The target is the DOMON domain of tyramine beta-hydroxylase from Caenorhabditis elegans.

Target sequence: TNVTVKWHTDYERQLVDFSIWFGASTPDVLFLGFSDFGDTNNSDVLMYYNSKKEIKDAYTNRDFKITSDLQQDFQLLRKRKDHIVVRRKLTTCDSRDYAFLPGTTQFYIAAS

Starting nanobody sequence: QVQLVESGGALVQPGGSLRLSCAASGFTSSLYIARWYRQAPGKEREWVAGIISGAGLTSYEDSVKGRFTISRDDARNTVYLQMNSLKPEDTAVYYCAKLDLTDSRGYYDYWGQGTQVTVSS

The two are predicted to dock like this:
């Protein structure tokens, strides 16, 4: 899978936009995780379900148990055949959400 | 109907090795999370290891890191736990759990019934 993630941070508005390009084929499901220092401890998870054009926020720790967030922190801004754009605040009010700091955040990507 | 069946549990001496298998039937997703747990008598079930299939990411509980390895063979629809340098405190019933990440209806784990590992001289 040739998924490419690029982001743009708007520090004045305290927002970050992620442009997620699917490459040659559109995945059925995209799993995108955000963590400090490359481990999954205290990680936000974004799930994108292509058939329904939906995103869901979730949370995981190093044990990989997935917990649905009650507060959805990601907003789907654009959905196209070849990419999506999602937005979130750099800091959220959800106590399980981790503050996004571009220089320390690692991505892990799984797609079907 | 999804079923998970663990196998490979045995009685082994300290320092020995075992490989546990978690074979799935009816589980067709290529995007999943698999985890191993264990439960010793009188104790709570504890997480041991996990793997995310698409990314190949693995994670381990501290007491098993460096000794245990989780792996997968998707052609056989099977997840493994290679356990080396076994200690008496590893004695437990080992359970596998799998979560189909393609199921948007919720994050429901499927569980096996467990396999007994006993480490004693």
């Amino acid at each position: 899978t040739n998924v490419t993630v690029k982001w743009h941070t708007d520090y004045e508005r305290q927002l970050v936009d992620f442009s997620i390009w699917f490459g040659a084929s559109t995945p059925d499901v995209l799993f995108l995780g955000f963590s400090d220092f490359g481990d999954t401890n205290n990680s936000d998870v974004l799930m994108y379900y292509n058939s329904k054009k939906e995103i869901k926020d979730a949370y995981t720790n190093r044990d990989f148990k997935i917990t649905s967030d009650l507060q959805q922190d990601f907003q789907l801004l654009r959905k196209r055949k070849d990419h999506i754009v999602v937005r979130r605040k750099l800091t959220t009010c959800d106590s399980r959400d981790y503050a996004f700091l571009p220089g320390t955040t690692q991505f892990y990507i799984a797609a079907s | 109907q999804v079923q998970l069946v663990e196998s490979g549990g045995a009685l082994v001496q300290p320092g020995g090795s075992l490989r546990l298998s978690c074979a799935a039937s009816g589980f067709t997703s290529s995007l999943y999370i698999a985890r191993w747990y264990r439960q010793a008598p009188g104790k709570e079930r504890e997480w041991v290891a996990g793997i995310i299939s698409g990314a190949g990411l693995t994670s381990y509980e501290d007491s098993v890191k460096g000794r245990f390895t989780i792996s997968r063979d998707d052609a056989r629809n099977t997840v493994y736990l290679q356990m080396n340098s076994l200690k008496p405190e590893d004695t437990a019933v080992y359970y596998c759990a799998k979560l189909d990440l393609t199921d948007s209806r919720g994050y429901y784990d499927y569980w096996g019934q467990g396999t007994q590992v006993t480490v004693s001289s």

All structures and effects on binding here are computed, not measured.

## Design 1

Binder Thr58 grazes target Phe64, and binder Tyr107 rests on target Ile66 and Ser68. If Thr58Ile and Tyr107Arg were made, would binding suffer?

Result: No, it is predicted to hold steady, so the starting design stays. Ile58 remains marginal, and Arg107 finds no lasting partner. A new contact between binder Ala55 and target Ala110 may offset some lost packing.

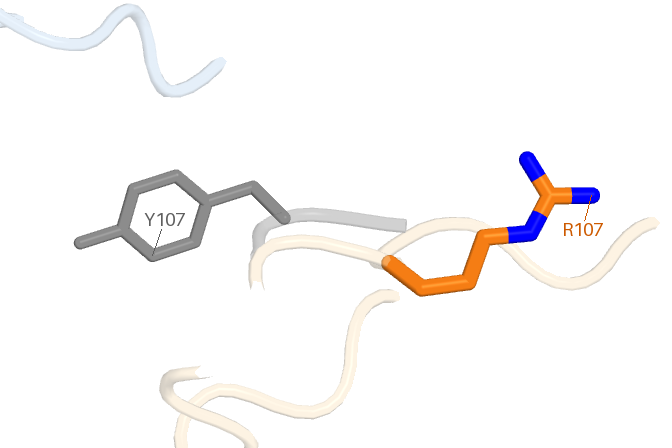
Tyr107Arg is shown with the old binder overlaid on the new pose, old side chain gray and new orange; target residues, otherwise blue, are too distant to appear. These views use one predicted model apiece and draw its polar contacts as dashes; the text follows the consensus of the predictions, so the two can differ.

## Design 2

Binder Ser104 touches target Tyr49 and hydrogen-bonds through its backbone to target Lys56. What does Ser104Gln do to affinity?

Result: It leaves predicted affinity alone and is not kept. Glutamine preserves both contacts and adds a hydrogen bond to target Glu54, perhaps balanced by packing lost elsewhere.

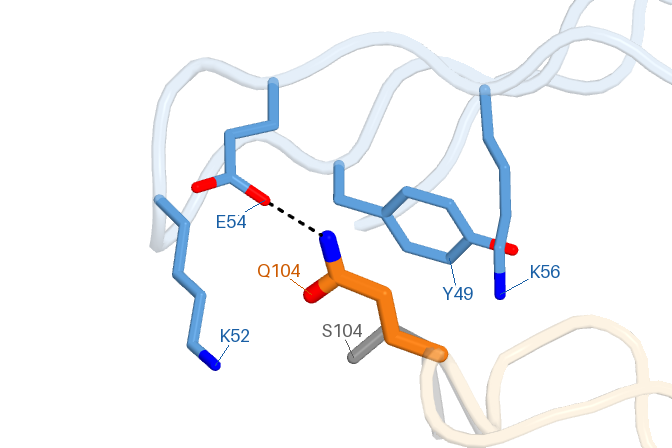
Ser104Gln is shown with target Tyr49, Lys52, Glu54 and Lys56.

## Design 3

Binder Ile52 sits against target Phe31, Phe64 and Tyr108. In CDR3, binder Leu101 contacts target Phe31, Met47 and Tyr49, and binder Ser104 meets target Tyr49 and Lys56. Does the variant with Ile52Leu, Leu101Ile and Ser104Asp lose affinity?

Result: No, it gains predicted affinity and becomes the best design so far. Leu52 additionally reaches target Ala110, Ile101 loses target Met47, and Asp104 forms a salt bridge with target Lys52. Charge pairing and hydrophobic fit may both help, but no single mutation can be credited.

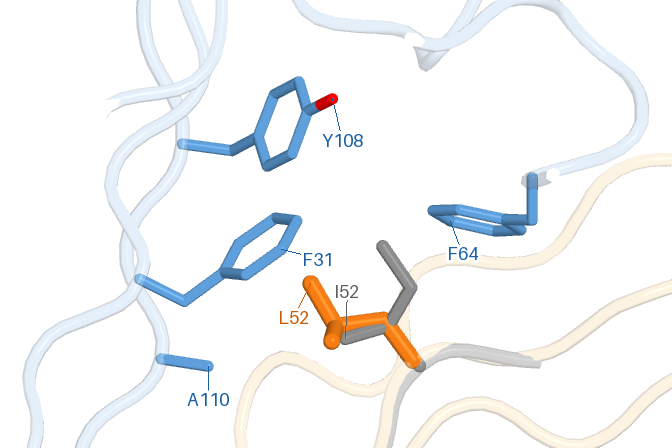
Ile52Leu is shown with target Phe31, Phe64, Tyr108 and Ala110.

## Design 4

Binder Leu99 leans on target Ile66, while binder Ile101 touches target Phe31 and hydrogen-bonds through its backbone to target Tyr49. Do Leu99Asn and Ile101Phe weaken binding?

Result: Yes, they are predicted to, and both are dropped. Asn99 hydrogen-bonds to the backbone of target Ile66, and Phe101 adds target Met47 and Ile66. However, binder Leu31 and Ile33 lose contacts. The bulky ring may shift its neighbors, or polar asparagine may suit this hydrophobic spot poorly.

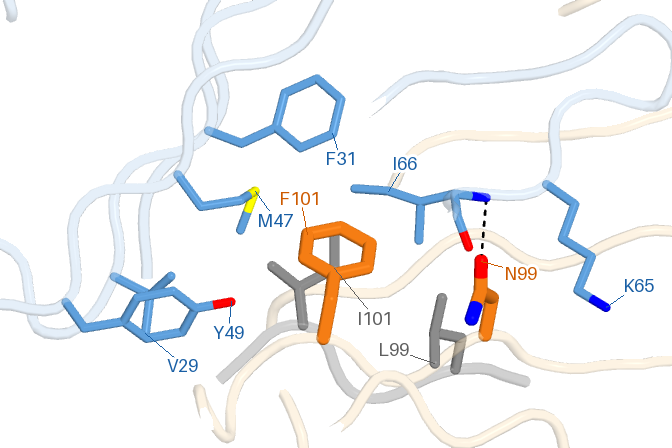
Leu99Asn and Ile101Phe are shown with target Phe31, Met47, Tyr49 and Ile66.

## Design 5

Binder Leu57, in CDR2, lies against target Asp39, Thr40, Phe64 and Tyr108. What is the verdict on Leu57Arg: tighter, looser or the same binding?

Result: Looser in the prediction, so it is not kept. Arginine trades packing against target Asp39 for a hydrogen bond to the backbone of target Gly38. Binder Leu52 loses target Phe64, which may account for the decline.

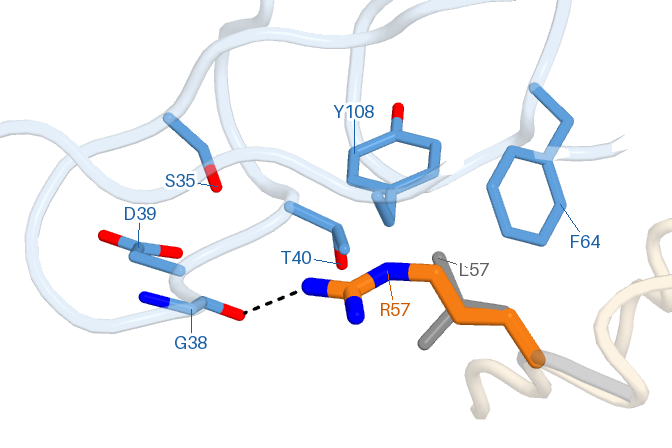
Leu57Arg is shown with target Gly38, Asp39, Thr40, Phe64 and Tyr108.

## Design 6

Binder Ser30, in CDR1, only brushes target Ser112, while binder Leu57 covers target Asp39, Thr40, Phe64 and Tyr108. Is binding worse or better with Ser30Arg and Leu57Arg?

Result: Worse, as modelled, and the pair is dropped. Arg30 has no stable partner. Arg57 hydrogen-bonds to target Ser35 but leaves target Asp39 and Thr40. Binder Leu52 again loses target Phe64, suggesting a similar packing cost.

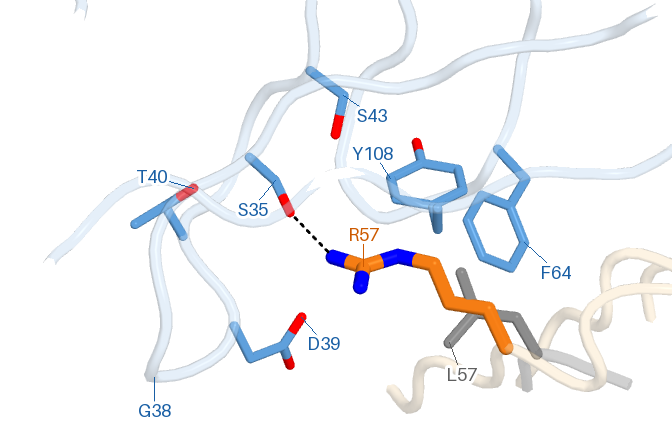
Leu57Arg is shown with target Ser35, Asp39, Thr40, Phe64 and Tyr108.

## Design 7

Binder Ser30 just reaches target Ser112. If Ser30Arg were made alone, would binding suffer?

Result: No, it is expected to hold steady, and serine stays. Arg30 makes no persistent contact, which points to Leu57Arg as the liability in the previous pair.

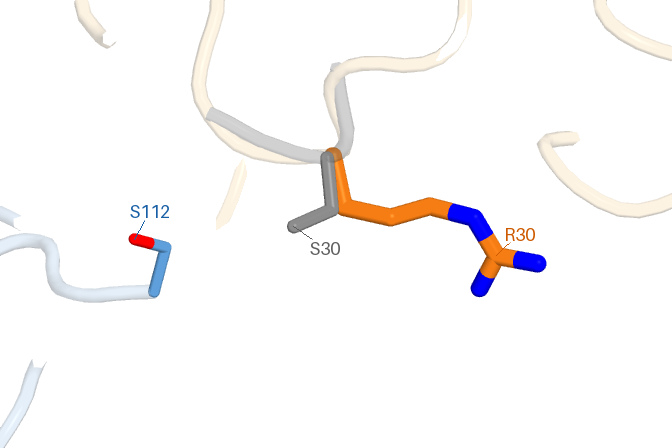
Ser30Arg is shown with target Ser112.

## Design 8

Binder Ile33 rests on target Phe64 and Ile66, binder Leu57 on the patch around target Tyr108, and binder Thr102 on target Val29. What do Ile33Arg, Leu57Ile and Thr102Arg do to affinity?

Result: They sharply reduce predicted affinity and are discarded. The binder cannot be placed reliably, so its contacts are unknown. Putting charged arginines against hydrophobic residues is a plausible cause.

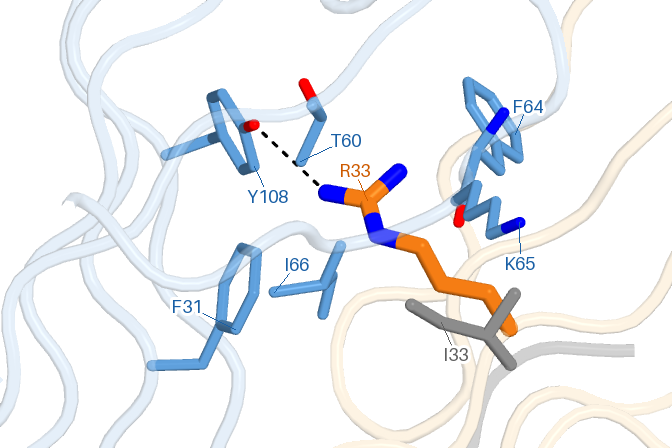
Ile33Arg is shown with target Phe31, Phe64, Ile66 and Tyr108.

## Design 9

Binder Leu57 contacts target Asp39, Thr40, Phe64 and Tyr108, and binder Leu99 presses against target Ile66. Does the variant with Leu57Arg and Leu99Val lose affinity?

Result: No, it gains predicted affinity and becomes the best design so far. Arg57 keeps target Thr40 and Tyr108, while Val99 hardly reaches target Ile66. The binder releases target Arg62, and its Ser59 hydrogen-bonds to target Asn41. Since Leu57Arg alone is unfavorable, Leu99Val makes the difference in this pairing, perhaps because a smaller side chain lets the binder settle differently.

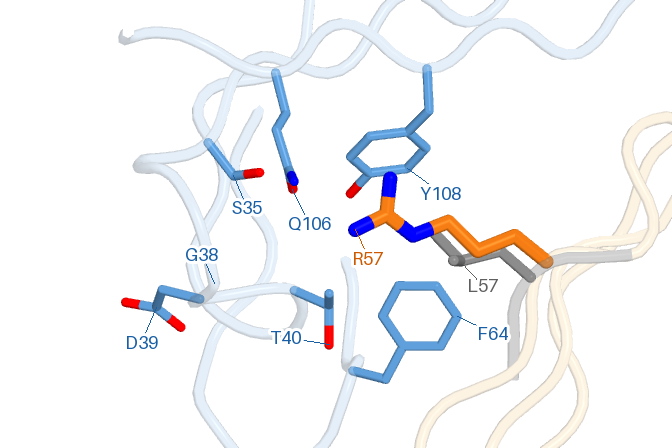
Leu57Arg is shown with target Asp39, Thr40, Phe64 and Tyr108.

## Design 10

Binder Ser30 still skims target Ser112. Does Ser30Arg weaken binding in this new background?

Result: No, predicted binding looks unaffected, and the mutation is not kept. Arginine again finds no steady partner, probably because it sits at the interface's edge.

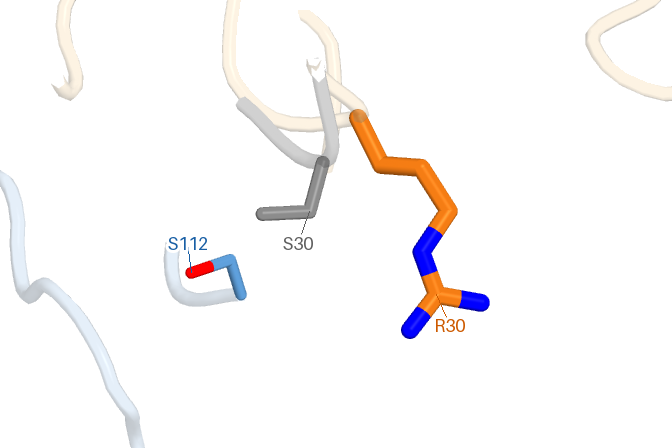
Ser30Arg is shown beside target Ser112.

## Design 11

Binder Ile51, in CDR2, makes glancing contact with target Phe64. What is the verdict on Ile51Tyr: tighter, looser or the same binding?

Result: The same, as computed, so isoleucine stays. Tyrosine engages target Phe64 no more closely, so its ring appears to add little.

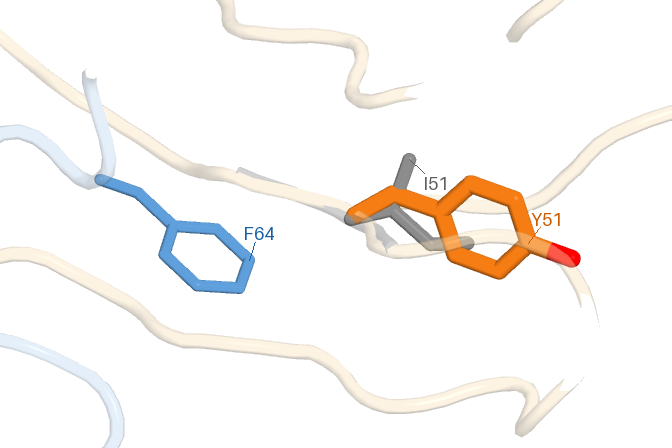
Ile51Tyr is shown with target Phe64.

## Design 12

Binder Leu52 nestles among target Phe31, Phe64, Tyr108 and Ala110, and binder Gly54 brushes that alanine. Binder Ile101 lies against target Phe31, Met47 and Ile66. Is binding worse or better with Leu52Ile, Gly54Ile and Ile101Phe?

Result: Far worse in the prediction, and none is kept. Ile52 retains only target Phe64, while Ile54 occupies target Phe31, Ile109 and Ala110. Phe101 gains no partners. The added bulk may crowd binder position 52 off its patch, though the effects cannot be separated.

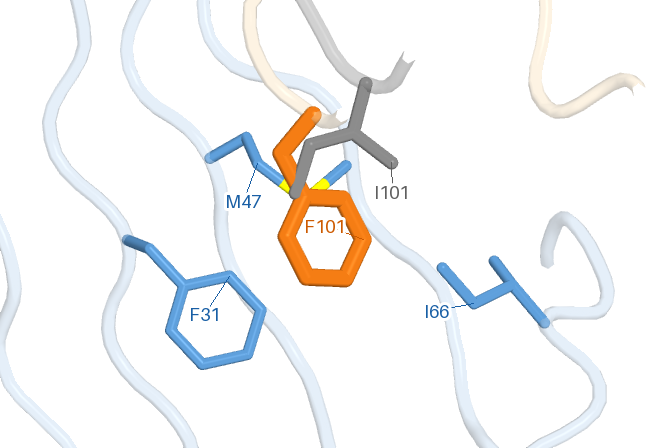
Ile101Phe is shown with target Phe31, Met47 and Ile66.

## Design 13

Binder Ser30 grazes target Ser112, binder Arg105 has no lasting target contact, and binder Asp109 forms a salt bridge with target Lys65. If Ser30Lys, Arg105Gly and Asp109Glu were made, would binding suffer?

Result: Yes, predicted binding would suffer greatly, and all are dropped. No reliable pose emerges, so contacts cannot explain the loss. Glycine might loosen CDR3, or the longer glutamate might misplace the salt bridge.

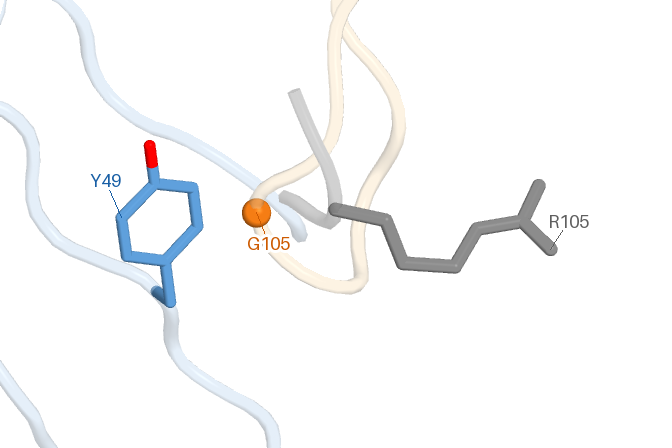
Arg105Gly is shown with target Tyr49, the old binder overlaid on the new pose.

## Design 14

Binder Ser59 hydrogen-bonds to target Thr40 and Asn41. Binder Tyr107 hydrogen-bonds to target Tyr49 and lies along target Ile66, Thr67 and Ser68. What do Ser59Asn and Tyr107Ser do to affinity?

Result: They greatly reduce predicted affinity and are not kept. Asn59 switches to target Arg62 and Phe64, and Ser107 loses steady contact. Losing the ring may matter, but Design 1 tolerates that, so Ser59Asn or the changed background may contribute.

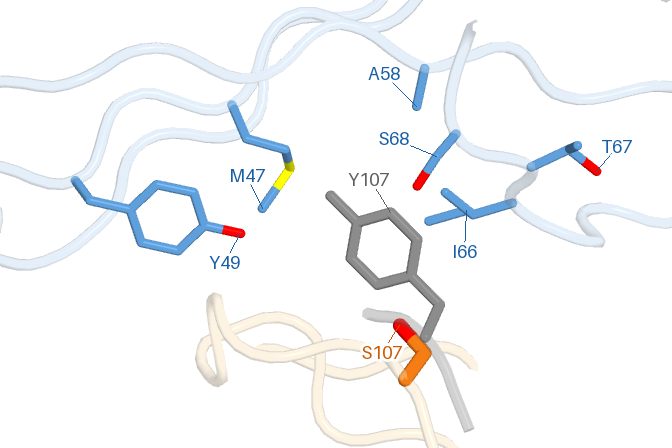
Tyr107Ser is shown with target Tyr49, Ile66, Thr67 and Ser68.

## Design 15

Binder Gly50, in CDR2, scarcely meets target Phe64. Does the Gly50Ile variant lose affinity?

Result: No, it gains slightly in predicted affinity and becomes the best design so far. Isoleucine packs against target Asp63 and Phe64, apparently filling space that glycine leaves empty. A lost hydrogen bond from binder Trp47 to the backbone of target Asp63 may limit the gain.

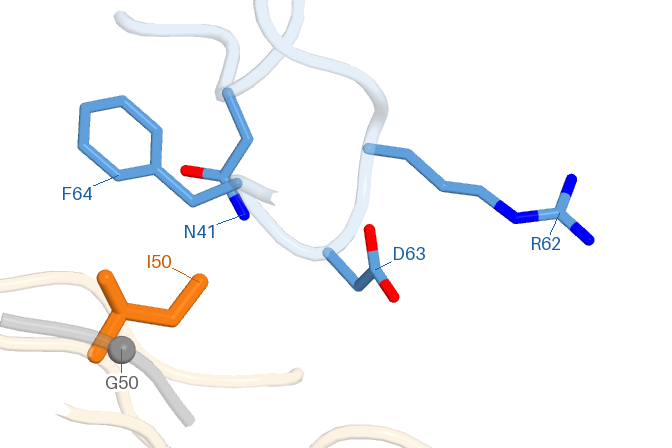
Gly50Ile is shown with target Asn41, Arg62, Asp63 and Phe64.

## Design 16

Binder Ile101 touches target Phe31, Met47 and Ile66, and its backbone hydrogen-bonds to target Tyr49. Does Ile101Val weaken binding?

Result: Yes, slightly, in the prediction, so isoleucine stays. Valine keeps only target Ile66 and loses the hydrogen bond, suggesting that it is too short to span this patch.

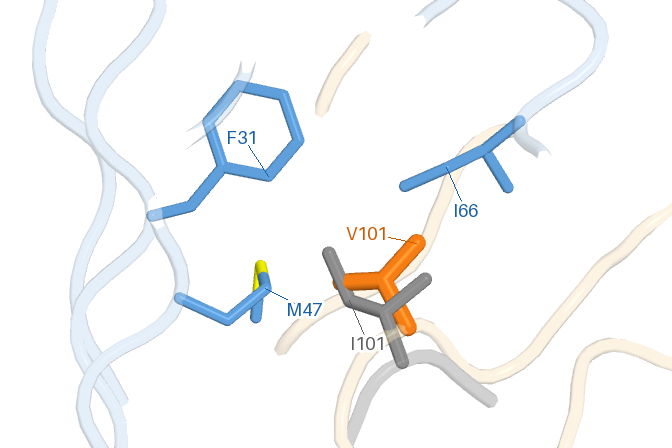
Ile101Val is shown with target Phe31, Met47 and Ile66.

## What does this target want from a binder?

Design 15 is the best overall and is predicted to bind far better than the start. It carries Gly50Ile, Ile52Leu, Leu57Arg, Leu99Val, Leu101Ile and Ser104Asp.

Final sequence: QVQLVESGGALVQPGGSLRLSCAASGFTSSLYIARWYRQAPGKEREWVAIILSGAGRTSYEDSVKGRFTISRDDARNTVYLQMNSLKPEDTAVYYCAKVDITDDRGYYDYWGQGTQVTVSS

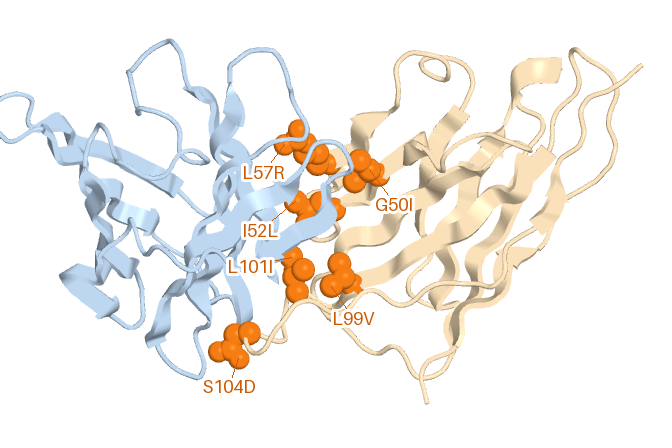
The final complex shows the target in pale blue and the binder in pale orange, with mutated side chains as orange spheres.

The predictions favor medium-sized aliphatic side chains over the target's hydrophobic strands. Binder Leu31, Ile33, Ile50, Leu52 and Ile101 together cover target Val29, Phe31, Met47, Phe64, Ile66, Tyr108 and Ala110. Binder Arg57 is favored only alongside the small Val99.

Around this core, the favored design has matched polar partners. Binder Asp104 and Asp109 pair with target Lys52 and Lys65, while binder Ser59 and Tyr107 hydrogen-bond to target Asn41 and Tyr49.

The larger residues tried alone at binder positions 30 and 51 bring no predicted gain, and shortening position 101 costs a little. Combined mutations suggest, less certainly, avoiding arginine at binder positions 33 and 102, extra bulk at 54 and 101, and replacing Ser59 and Tyr107 together or Arg105 and Asp109 together.